The target was a recombinase family protein from Streptomyces, and the binder was a nanobody (VHH). The site comprised a helix near the end of the target chain, the glycine-rich turn and strand following it, and neighbouring residues. Every structure and outcome described here was computed, and none was measured.

Target sequence: MAVYVLVTPGQDPAARLAAAQALASQQGWTVVTVTFDTTGPTDPATRPQLARLLGAVTRGDVQAIVAASRTDISPFDDQYLHVLDQLQARGGGLALACDETSL

Starting nanobody, numbered sequentially rather than by an antibody scheme: EVQLVESGGGLVQPGRSLTLSCAASGFPFSVFPMGWYRQAPGKQRELVAAIIHGRTEYADSVKGRFTISRDNAKNSIYLQMNSLRPEDTALYYCARNLARYGYEPVVYWGQGTQVTVSS

Folding the sequences together gives this model.
């Protein structure tokens, strides 16, 4: 599992990271890496750390991404679903600490 | 280890219904896409239905007749098969991950459960 969150420039990622890591701890999942982007809610395709994690999923180094909420991926349905499709195509999964419908 | 155990197959008459079950273990169940595949004798294995974070997809040949569902509390997926036809005769497999273009991900398979639709 890899923990990934999104923050805006200057925003502290700690609370979002803690939420995602708490889900992984509660479920007994092994976290092999923790990262975040500071870009704010840009197109997910432009986020360097998310791109690196998608590459790690393809290589089999990471099985799934754990985020705090869907807004770590995108608040926009088309972008969010595109990232889910990319994960699925690579054999990976996604877990959210909040319900998928929550923002 | 990933384990997928299918059940619910059998011999049924055309037009009848059957429910397949797949019990999963050894991985974070709710995190991954799951699906049903089938393989008829002499044919390639084909996707029948998939469930991805509550979204569902179906092969055109089964739309309106088959329904996939997921119960995360029971670590299980189901395939409700209605209005069965002889051409639905196949070995049905539960899968974790889905074979998709471009990346060739590892797909984890069960042993399969036989469905036979015959008069």
């Amino acid at each position: 599992m890899a923990v990934y969150v999104l923050v805006t420039p200057g925003q502290d990622p700690a609370a979002r990271l803690a939420a995602a890591q708490a889900l992984a701890s509660q479920q007994g999942w092994t976290v092999v890496t923790v990262t975040f982007d500071t870009t704010g809610p840009t197109d997910p395709a432009t986020r360097p750390q998310l791109a690196r994690l998608l590459g790690a999923v393809t290589r089999g180094d990471v099985q799934a991404i754990v985020a705090a909420s869907r807004t770590d991926i995108s608040p926009f349905d088309d972008q969010y679903l595109h990232v889910l499709d990319q994960l699925q195509a690579r054999g990976g999964g996604l877990a959210l600490a909040c319900d998928e419908t929550s923002l | 280890e990933v384990q997928l155990v299918e059940s619910g197959g059998g011999l049924v008459q055309p037009g009848r219904s059957l429910t397949l079950s797949c019990a999963a273990s050894g991985f974070p169940f709710s995190v991954f896409p799951m699906g049903w595949y089938r393989q008829a004798p002499g044919k390639q294995r084909e996707l029948v239905a998939a469930i991805i974070h509550g979204r569902t997809e179906y092969a055109d040949s089964v739309k309106g007749r088959f329904t996939i569902s997921r119960d995360n509390a029971k670590n299980s997926i189901y395939l409700q098969m209605n209005s069965l036809r002889p051409e639905d005769t196949a070995l049905y497999y539960c899968a974790r991950n889905l074979a998709r273009y471009g990346y060739e991900p590892v797909v984890y398979w069960g042993q399969g459960t036989q469905v036979t639709v015959s008069s």

In the starting model, CDR1 lay against the target's Trp29 and Gly92 to Leu94, CDR2 met the helix from Leu81 to Gln88, and CDR3 covered the helix end. Each step was compared with the parent, the best design up to that point.

## Step 1: positions 32 and 103

The nanobody received isoleucine in place of Phe32 in CDR1 and asparagine in place of Tyr103 in CDR3. Phe32 had rested on the target's Gln63, Gly92 and Gly93, while Tyr103 had touched its Thr58, Ala89 and Arg90, hydrogen-bonding to the arginine. The pair was predicted to destabilize the complex severely, leaving no reliable binding pose. Losing broad aromatic surfaces was a likely cause, although the mutations' shares could not be separated.

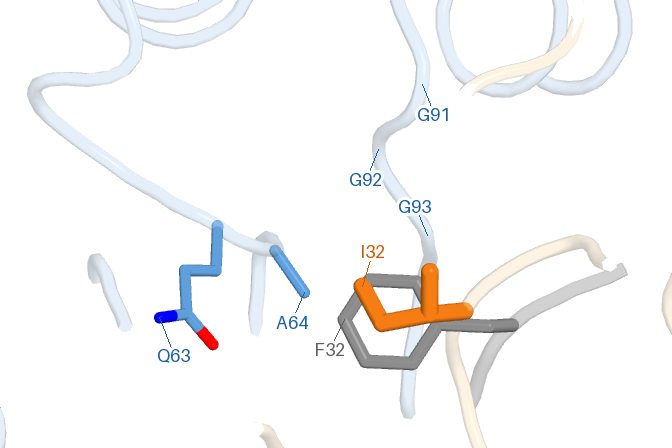
Isoleucine (orange) in place of Phe32 (gray), with target residues in blue, including Gln63, Gly92 and Gly93. The close-ups each come from a single predicted structure, whose polar contacts are dashed; some don't hold up in repeat predictions, and the text doesn't count them.

## Step 2: position 98

Glutamine went in place of Leu98, a CDR3 residue lying against the target's Gln88. The variant was predicted to bind far more weakly and could not be placed with confidence. A polar amide may have been costly to bury where leucine had offered plain hydrocarbon.

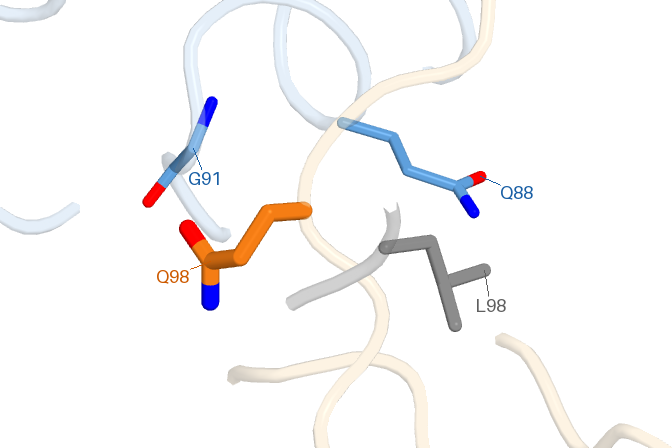
Glutamine in place of Leu98, with target Gln88 and Gly91.

## Step 3: position 103

Isoleucine in place of Tyr103 removed the ring that met the target's Thr58, Ala89 and Arg90. This mutation was predicted to destabilize the complex, and no dependable pose emerged. The shorter, branched side chain presumably replaced neither the ring's reach nor the hydrogen bond to Arg90.

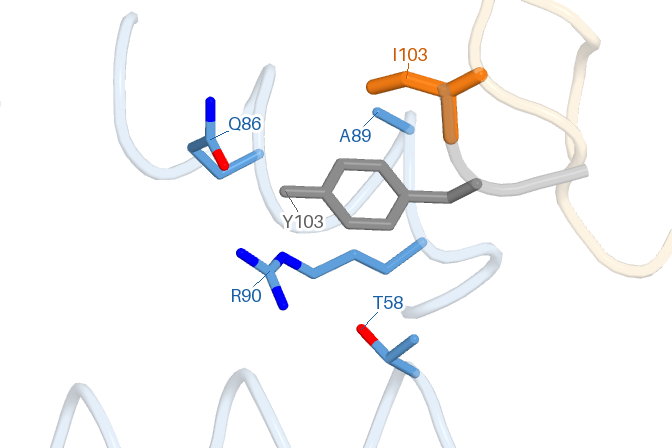
Isoleucine in place of Tyr103, overlaid on the parent's pose beside target Thr58, Ala89 and Arg90.

## Step 4: position 53

In CDR2, tyrosine was put in place of His53, which had touched the target's Leu84, Leu94 and Glu100 and hydrogen-bonded to the Leu94 backbone. The variant was predicted to bind more tightly and became the parent.

Tyr53 lay against target Leu84, Leu87, Gln88, Gly93 and Leu94, with hydrogen bonds to the backbones of Gln88 and Gly92. Binder Asn97 also bonded to those backbones, giving up its bond to Gly91, and the backbone of binder Leu98 bonded to Gln88. The larger ring probably filled the leucine-lined space between helix and strand more completely.

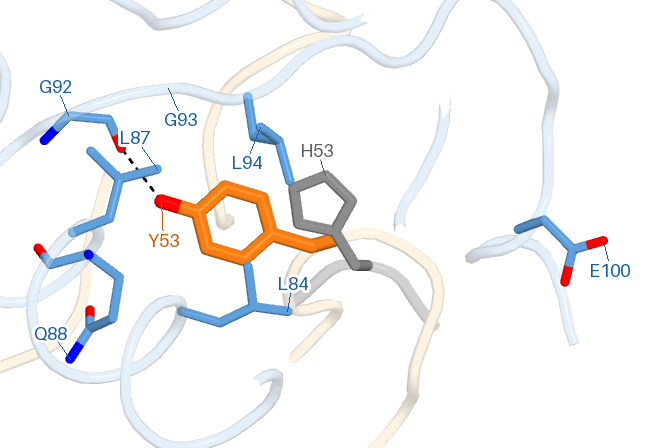
Tyrosine in place of His53, with target Leu84, Leu87, Gln88 and Leu94.

## Step 5: position 54

Arginine was introduced in place of Gly54, a CDR2 residue that only grazed the target's Thr101. Predicted binding was weaker, so the parent stayed. The arginine merely brushed target Asp99 and Glu100, and binder Tyr53 lost contact with Leu87 and Gln88 on the target helix. That disturbance apparently outweighed gains elsewhere, including a salt bridge from binder Arg55 to target Asp85.

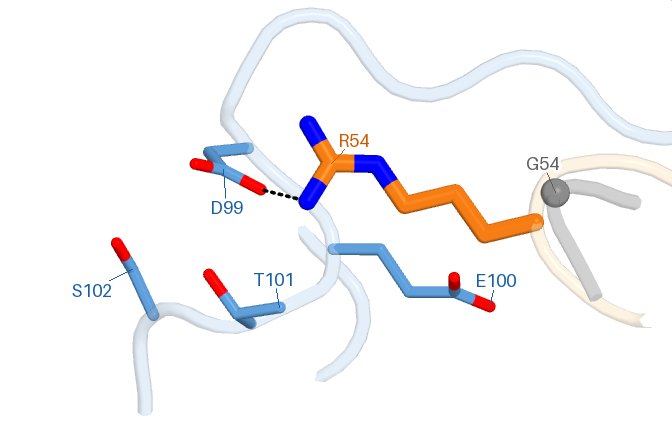
Arginine in place of Gly54, with target Asp99, Glu100 and Thr101.

## Step 6: position 33

Leucine in place of Pro33 altered a CDR1 contact with the target's Gln88. The predicted stability of the complex was essentially unchanged, and the parent was retained. Leucine kept the contact and added a backbone hydrogen bond to Gln88. Binder Ile52 gained packing against the helix while Tyr53 lost some, suggesting an even trade.

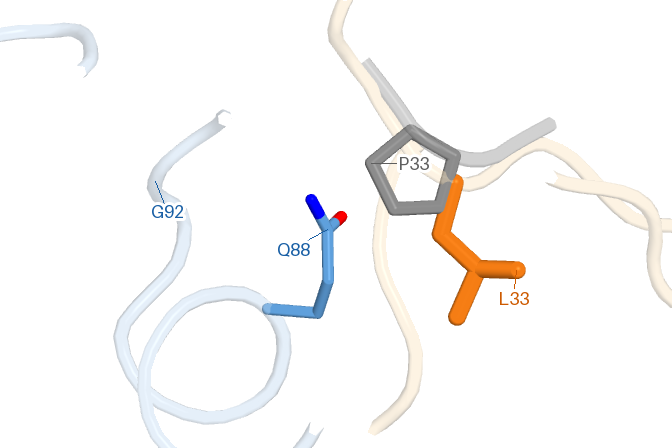
Leucine in place of Pro33, with target Gln88 and Gly92.

## Step 7: positions 53 and 106

This step combined phenylalanine in place of Tyr53 with aspartate in place of Val106. Tyr53 had sat among the target's leucines, and Val106 in CDR3 had touched target Arg90 and shared a backbone hydrogen bond with Ala89. Together the mutations were predicted to stabilize the complex, and both were carried forward.

Phe53 kept the tyrosine's packing partners without its hydrogen bonds, and Asp106 made no lasting contact. Binder Tyr103 regained target Thr58 and its bond to Arg90, while binder Asn97 and Leu98 lost the bonds acquired in step 4. The hydroxyl therefore seemed dispensable, but neither mutation could be credited alone.

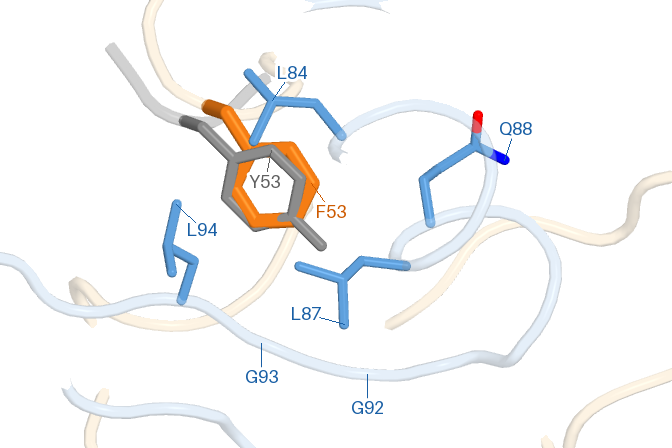
Phenylalanine in place of Tyr53, with target Leu84, Leu87, Gln88 and Leu94.

## Step 8: position 33

Alanine was tried in place of Pro33, which still rested on the target's Gln88. The nanobody was predicted to bind more weakly. Alanine scarcely reached Gln88, and since leucine had been tolerated, the position seemed to need sufficient nonpolar bulk more than proline's rigidity.

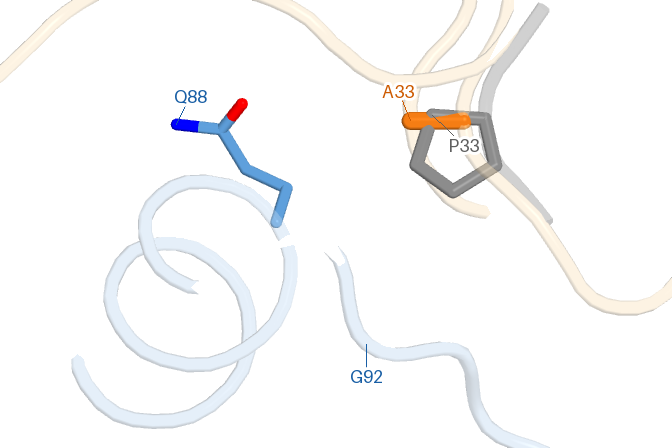
Alanine in place of Pro33, with target Gln88 and Gly92.

## Step 9: position 53

Threonine in place of Phe53 exchanged the side chain that touched the target's Leu84, Leu87, Gln88, Gly93 and Leu94. A large destabilization was predicted, with no trustworthy arrangement of the two chains. Threonine was probably too short to span the hydrophobic space between helix and strand.

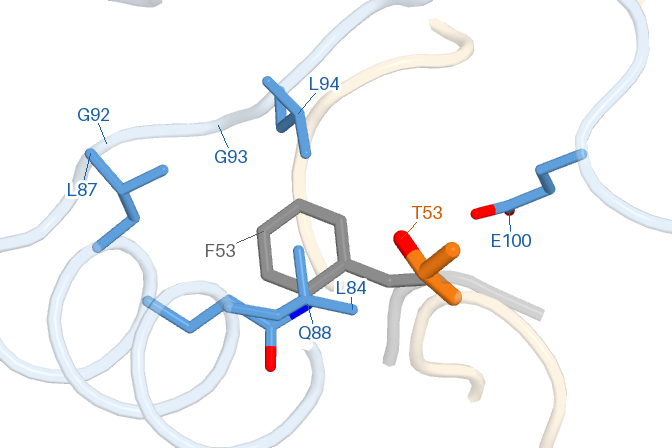
Threonine in place of Phe53, with target Leu84, Leu87 and Leu94.

## Step 10: position 55

Glutamate in place of Arg55 reversed the charge of a CDR2 residue that leaned on the target's Leu81. The mutation was predicted to destabilize the complex. Glu55 found no steady partner, and binder Val31 and Tyr103 lost some packing. Repulsion from target Asp85, which paired with the arginine in some models, may have added to the loss of the Leu81 contact.

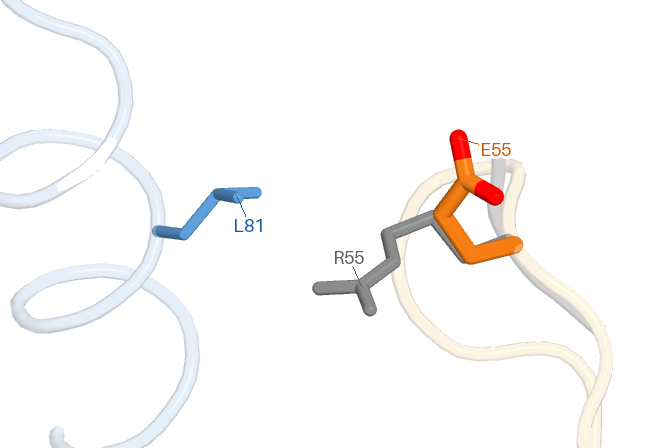
Glutamate in place of Arg55, with target Leu81.

## Step 11: position 32

Tyrosine in place of Phe32 added a hydroxyl to the ring lying on the target's Gln63, Gly92 and Gly93. The variant was predicted to bind much more weakly, and its position on the target was uncertain. Glycines let a ring approach the backbone closely, so there may have been neither room nor a partner for the hydroxyl.

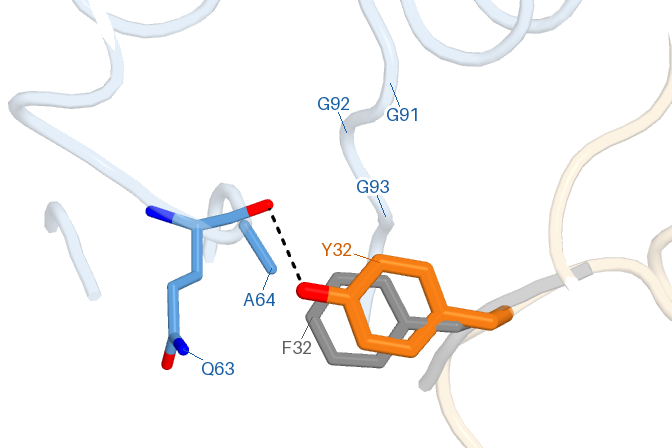
Tyrosine in place of Phe32, with target Gln63, Ala64, Gly92 and Gly93.

## Step 12: position 53

Glutamine was put in place of Phe53, the ring among the target's Leu84, Leu87 and Leu94. This was predicted to destabilize the complex greatly, and no contacts could be assigned reliably. Although longer than threonine, glutamine is polar and flexible, which suggested that length could not substitute for a flat, nonpolar face.

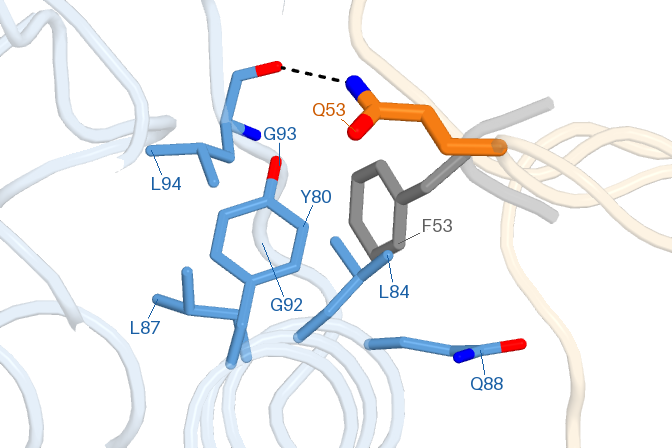
Glutamine in place of Phe53, with target Leu84, Leu87, Gln88 and Leu94.

## Step 13: position 32

Arginine went in place of Phe32, over the target's Gln63 and glycine-rich turn. Far weaker binding was predicted, without a credible pose. The turn offered no acidic side chain, so burying a positive charge there was probably unfavorable.

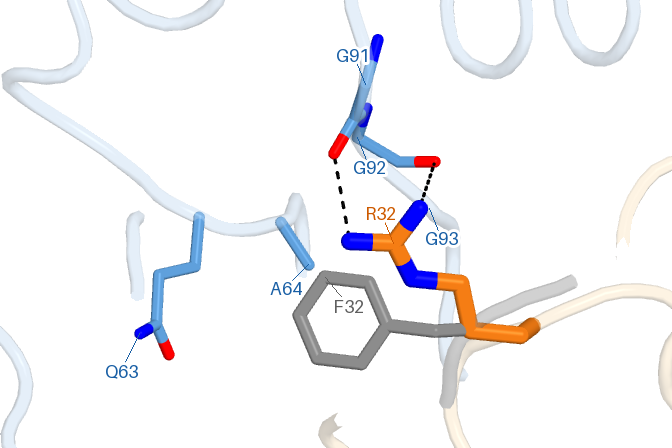
Arginine in place of Phe32, with target Gln63, Gly92 and Gly93.

## Step 14: positions 55 and 105

Threonine in place of Arg55 was paired with leucine in place of Pro105. The arginine had touched the target's Leu81, and the CDR3 proline its Arg90 and Gly91. The double mutant was predicted to bind more weakly. Thr55 made no persistent contact, and Leu105 only skimmed target Gln88 to Gly91. Looser packing at either position could have been responsible.

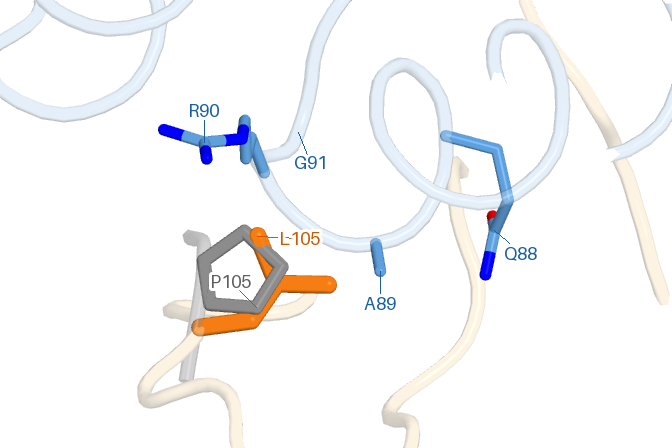
Leucine in place of Pro105, with target Gln88, Ala89, Arg90 and Gly91.

## Step 15: positions 98 and 100

CDR3 received glutamate in place of Leu98 and tyrosine in place of Arg100. Both old residues had met the target's Gln88, the leucine only lightly. These mutations were predicted to destabilize the complex sharply, and the pose became unreliable. Polarity at position 98 was a plausible cause, given step 2, but the tyrosine's part remained unknown.

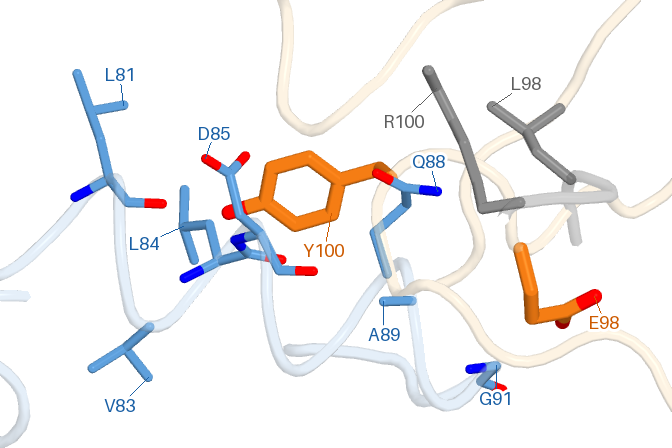
Glutamate in place of Leu98 and tyrosine in place of Arg100, overlaid on the parent's pose near target Asp85, Gln88 and Ala89.

## Step 16: position 31

Tryptophan was introduced in place of Val31 in CDR1. The valine had touched the target's Met1, Trp29, Gly93 and Leu94, sharing a backbone hydrogen bond with Leu94. Binding was predicted to be far weaker, and no convincing pose was found. The bulky indole may have overfilled the space and forced the backbones apart.

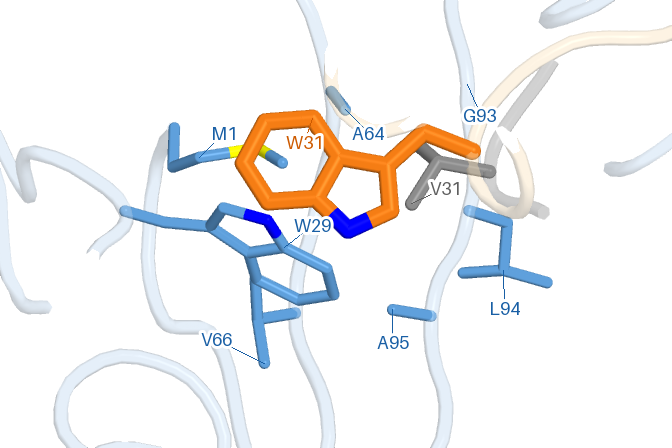
Tryptophan in place of Val31, overlaid on the parent's pose beside target Met1, Trp29, Gly93 and Leu94.

## Step 17: position 101

Glycine in place of Tyr101 removed a CDR3 side chain that had no consistent contact with the target. The variant was predicted to bind more tightly and became the parent. Gly101 only brushed target Ala89, and binder Tyr103 lost its contact with target Thr58, so the contacts did not explain the gain. Glycine may have eased the loop's conformation.

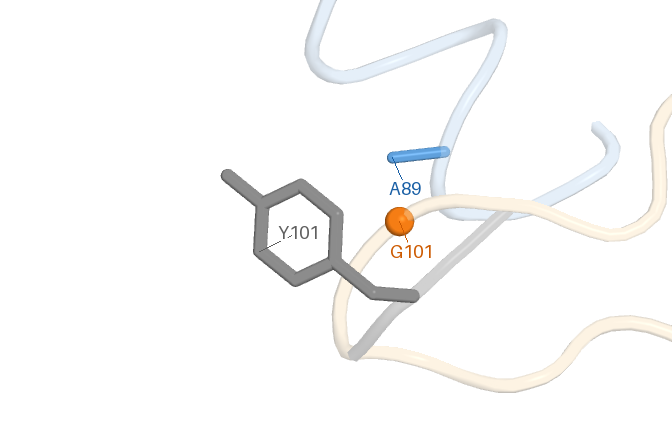
Glycine in place of Tyr101, with target Ala89.

## Step 18: positions 32 and 105

Leucine was put in place of both Phe32 and Pro105. The ring had covered the target's Gln63, Ala64, Gly92 and Gly93, and the proline its Ala89, Arg90 and Gly91. The combination was predicted to destabilize the complex severely, leaving the pose unresolved. Loss of the flat ring would fit the other results at position 32, though neither mutation was tested alone.

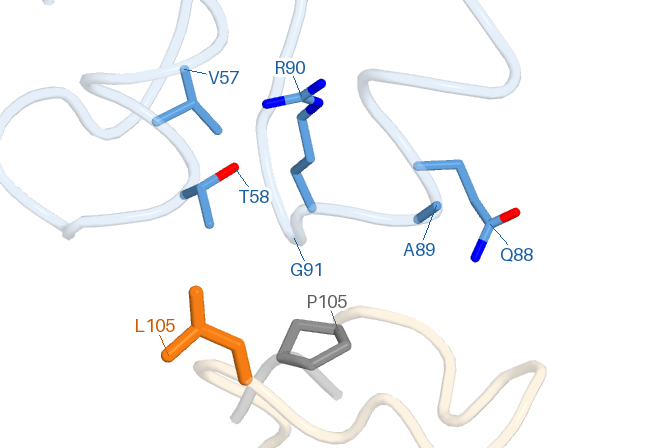
Leucine in place of Pro105, overlaid on the parent's pose beside target Ala89, Arg90 and Gly91.

## The resulting design and its interface

The best design was that of step 17, with phenylalanine in place of His53, glycine in place of Tyr101 and aspartate in place of Val106. It was predicted to bind far more tightly than the starting nanobody, with moderate confidence in the modelled interface.

Final sequence: EVQLVESGGGLVQPGRSLTLSCAASGFPFSVFPMGWYRQAPGKQRELVAAIIFGRTEYADSVKGRFTISRDNAKNSIYLQMNSLRPEDTALYYCARNLARGGYEPDVYWGQGTQVTVSS

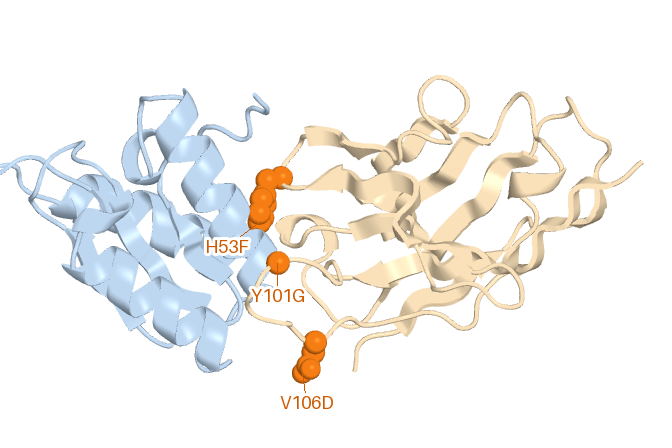
The final complex, with the target pale blue, the nanobody pale orange and side chains differing from the start as orange spheres.

The predictions favored an interface carried by aromatic rings on the binder. Position 53 preferred phenylalanine or tyrosine among the target's leucines, and position 32 accepted only phenylalanine, of the residues tried, over the glycine-rich turn. Tyr103 suited the helix end at target Arg90.

Around these rings, the models favored a compact valine at binder position 31, proline or leucine at 33, leucine at 98, and arginine at 55 near target Leu81 and Asp85. Glycine was preferred to tyrosine at 101, while the evidence for Pro105, Arg100 and Asp106 came only from paired mutations. The predictions argued against small or polar nonaromatic residues at 53, a hydroxyl or positive charge at 32, large side chains at 31 or 54, an acid at 55, and polarity at 98.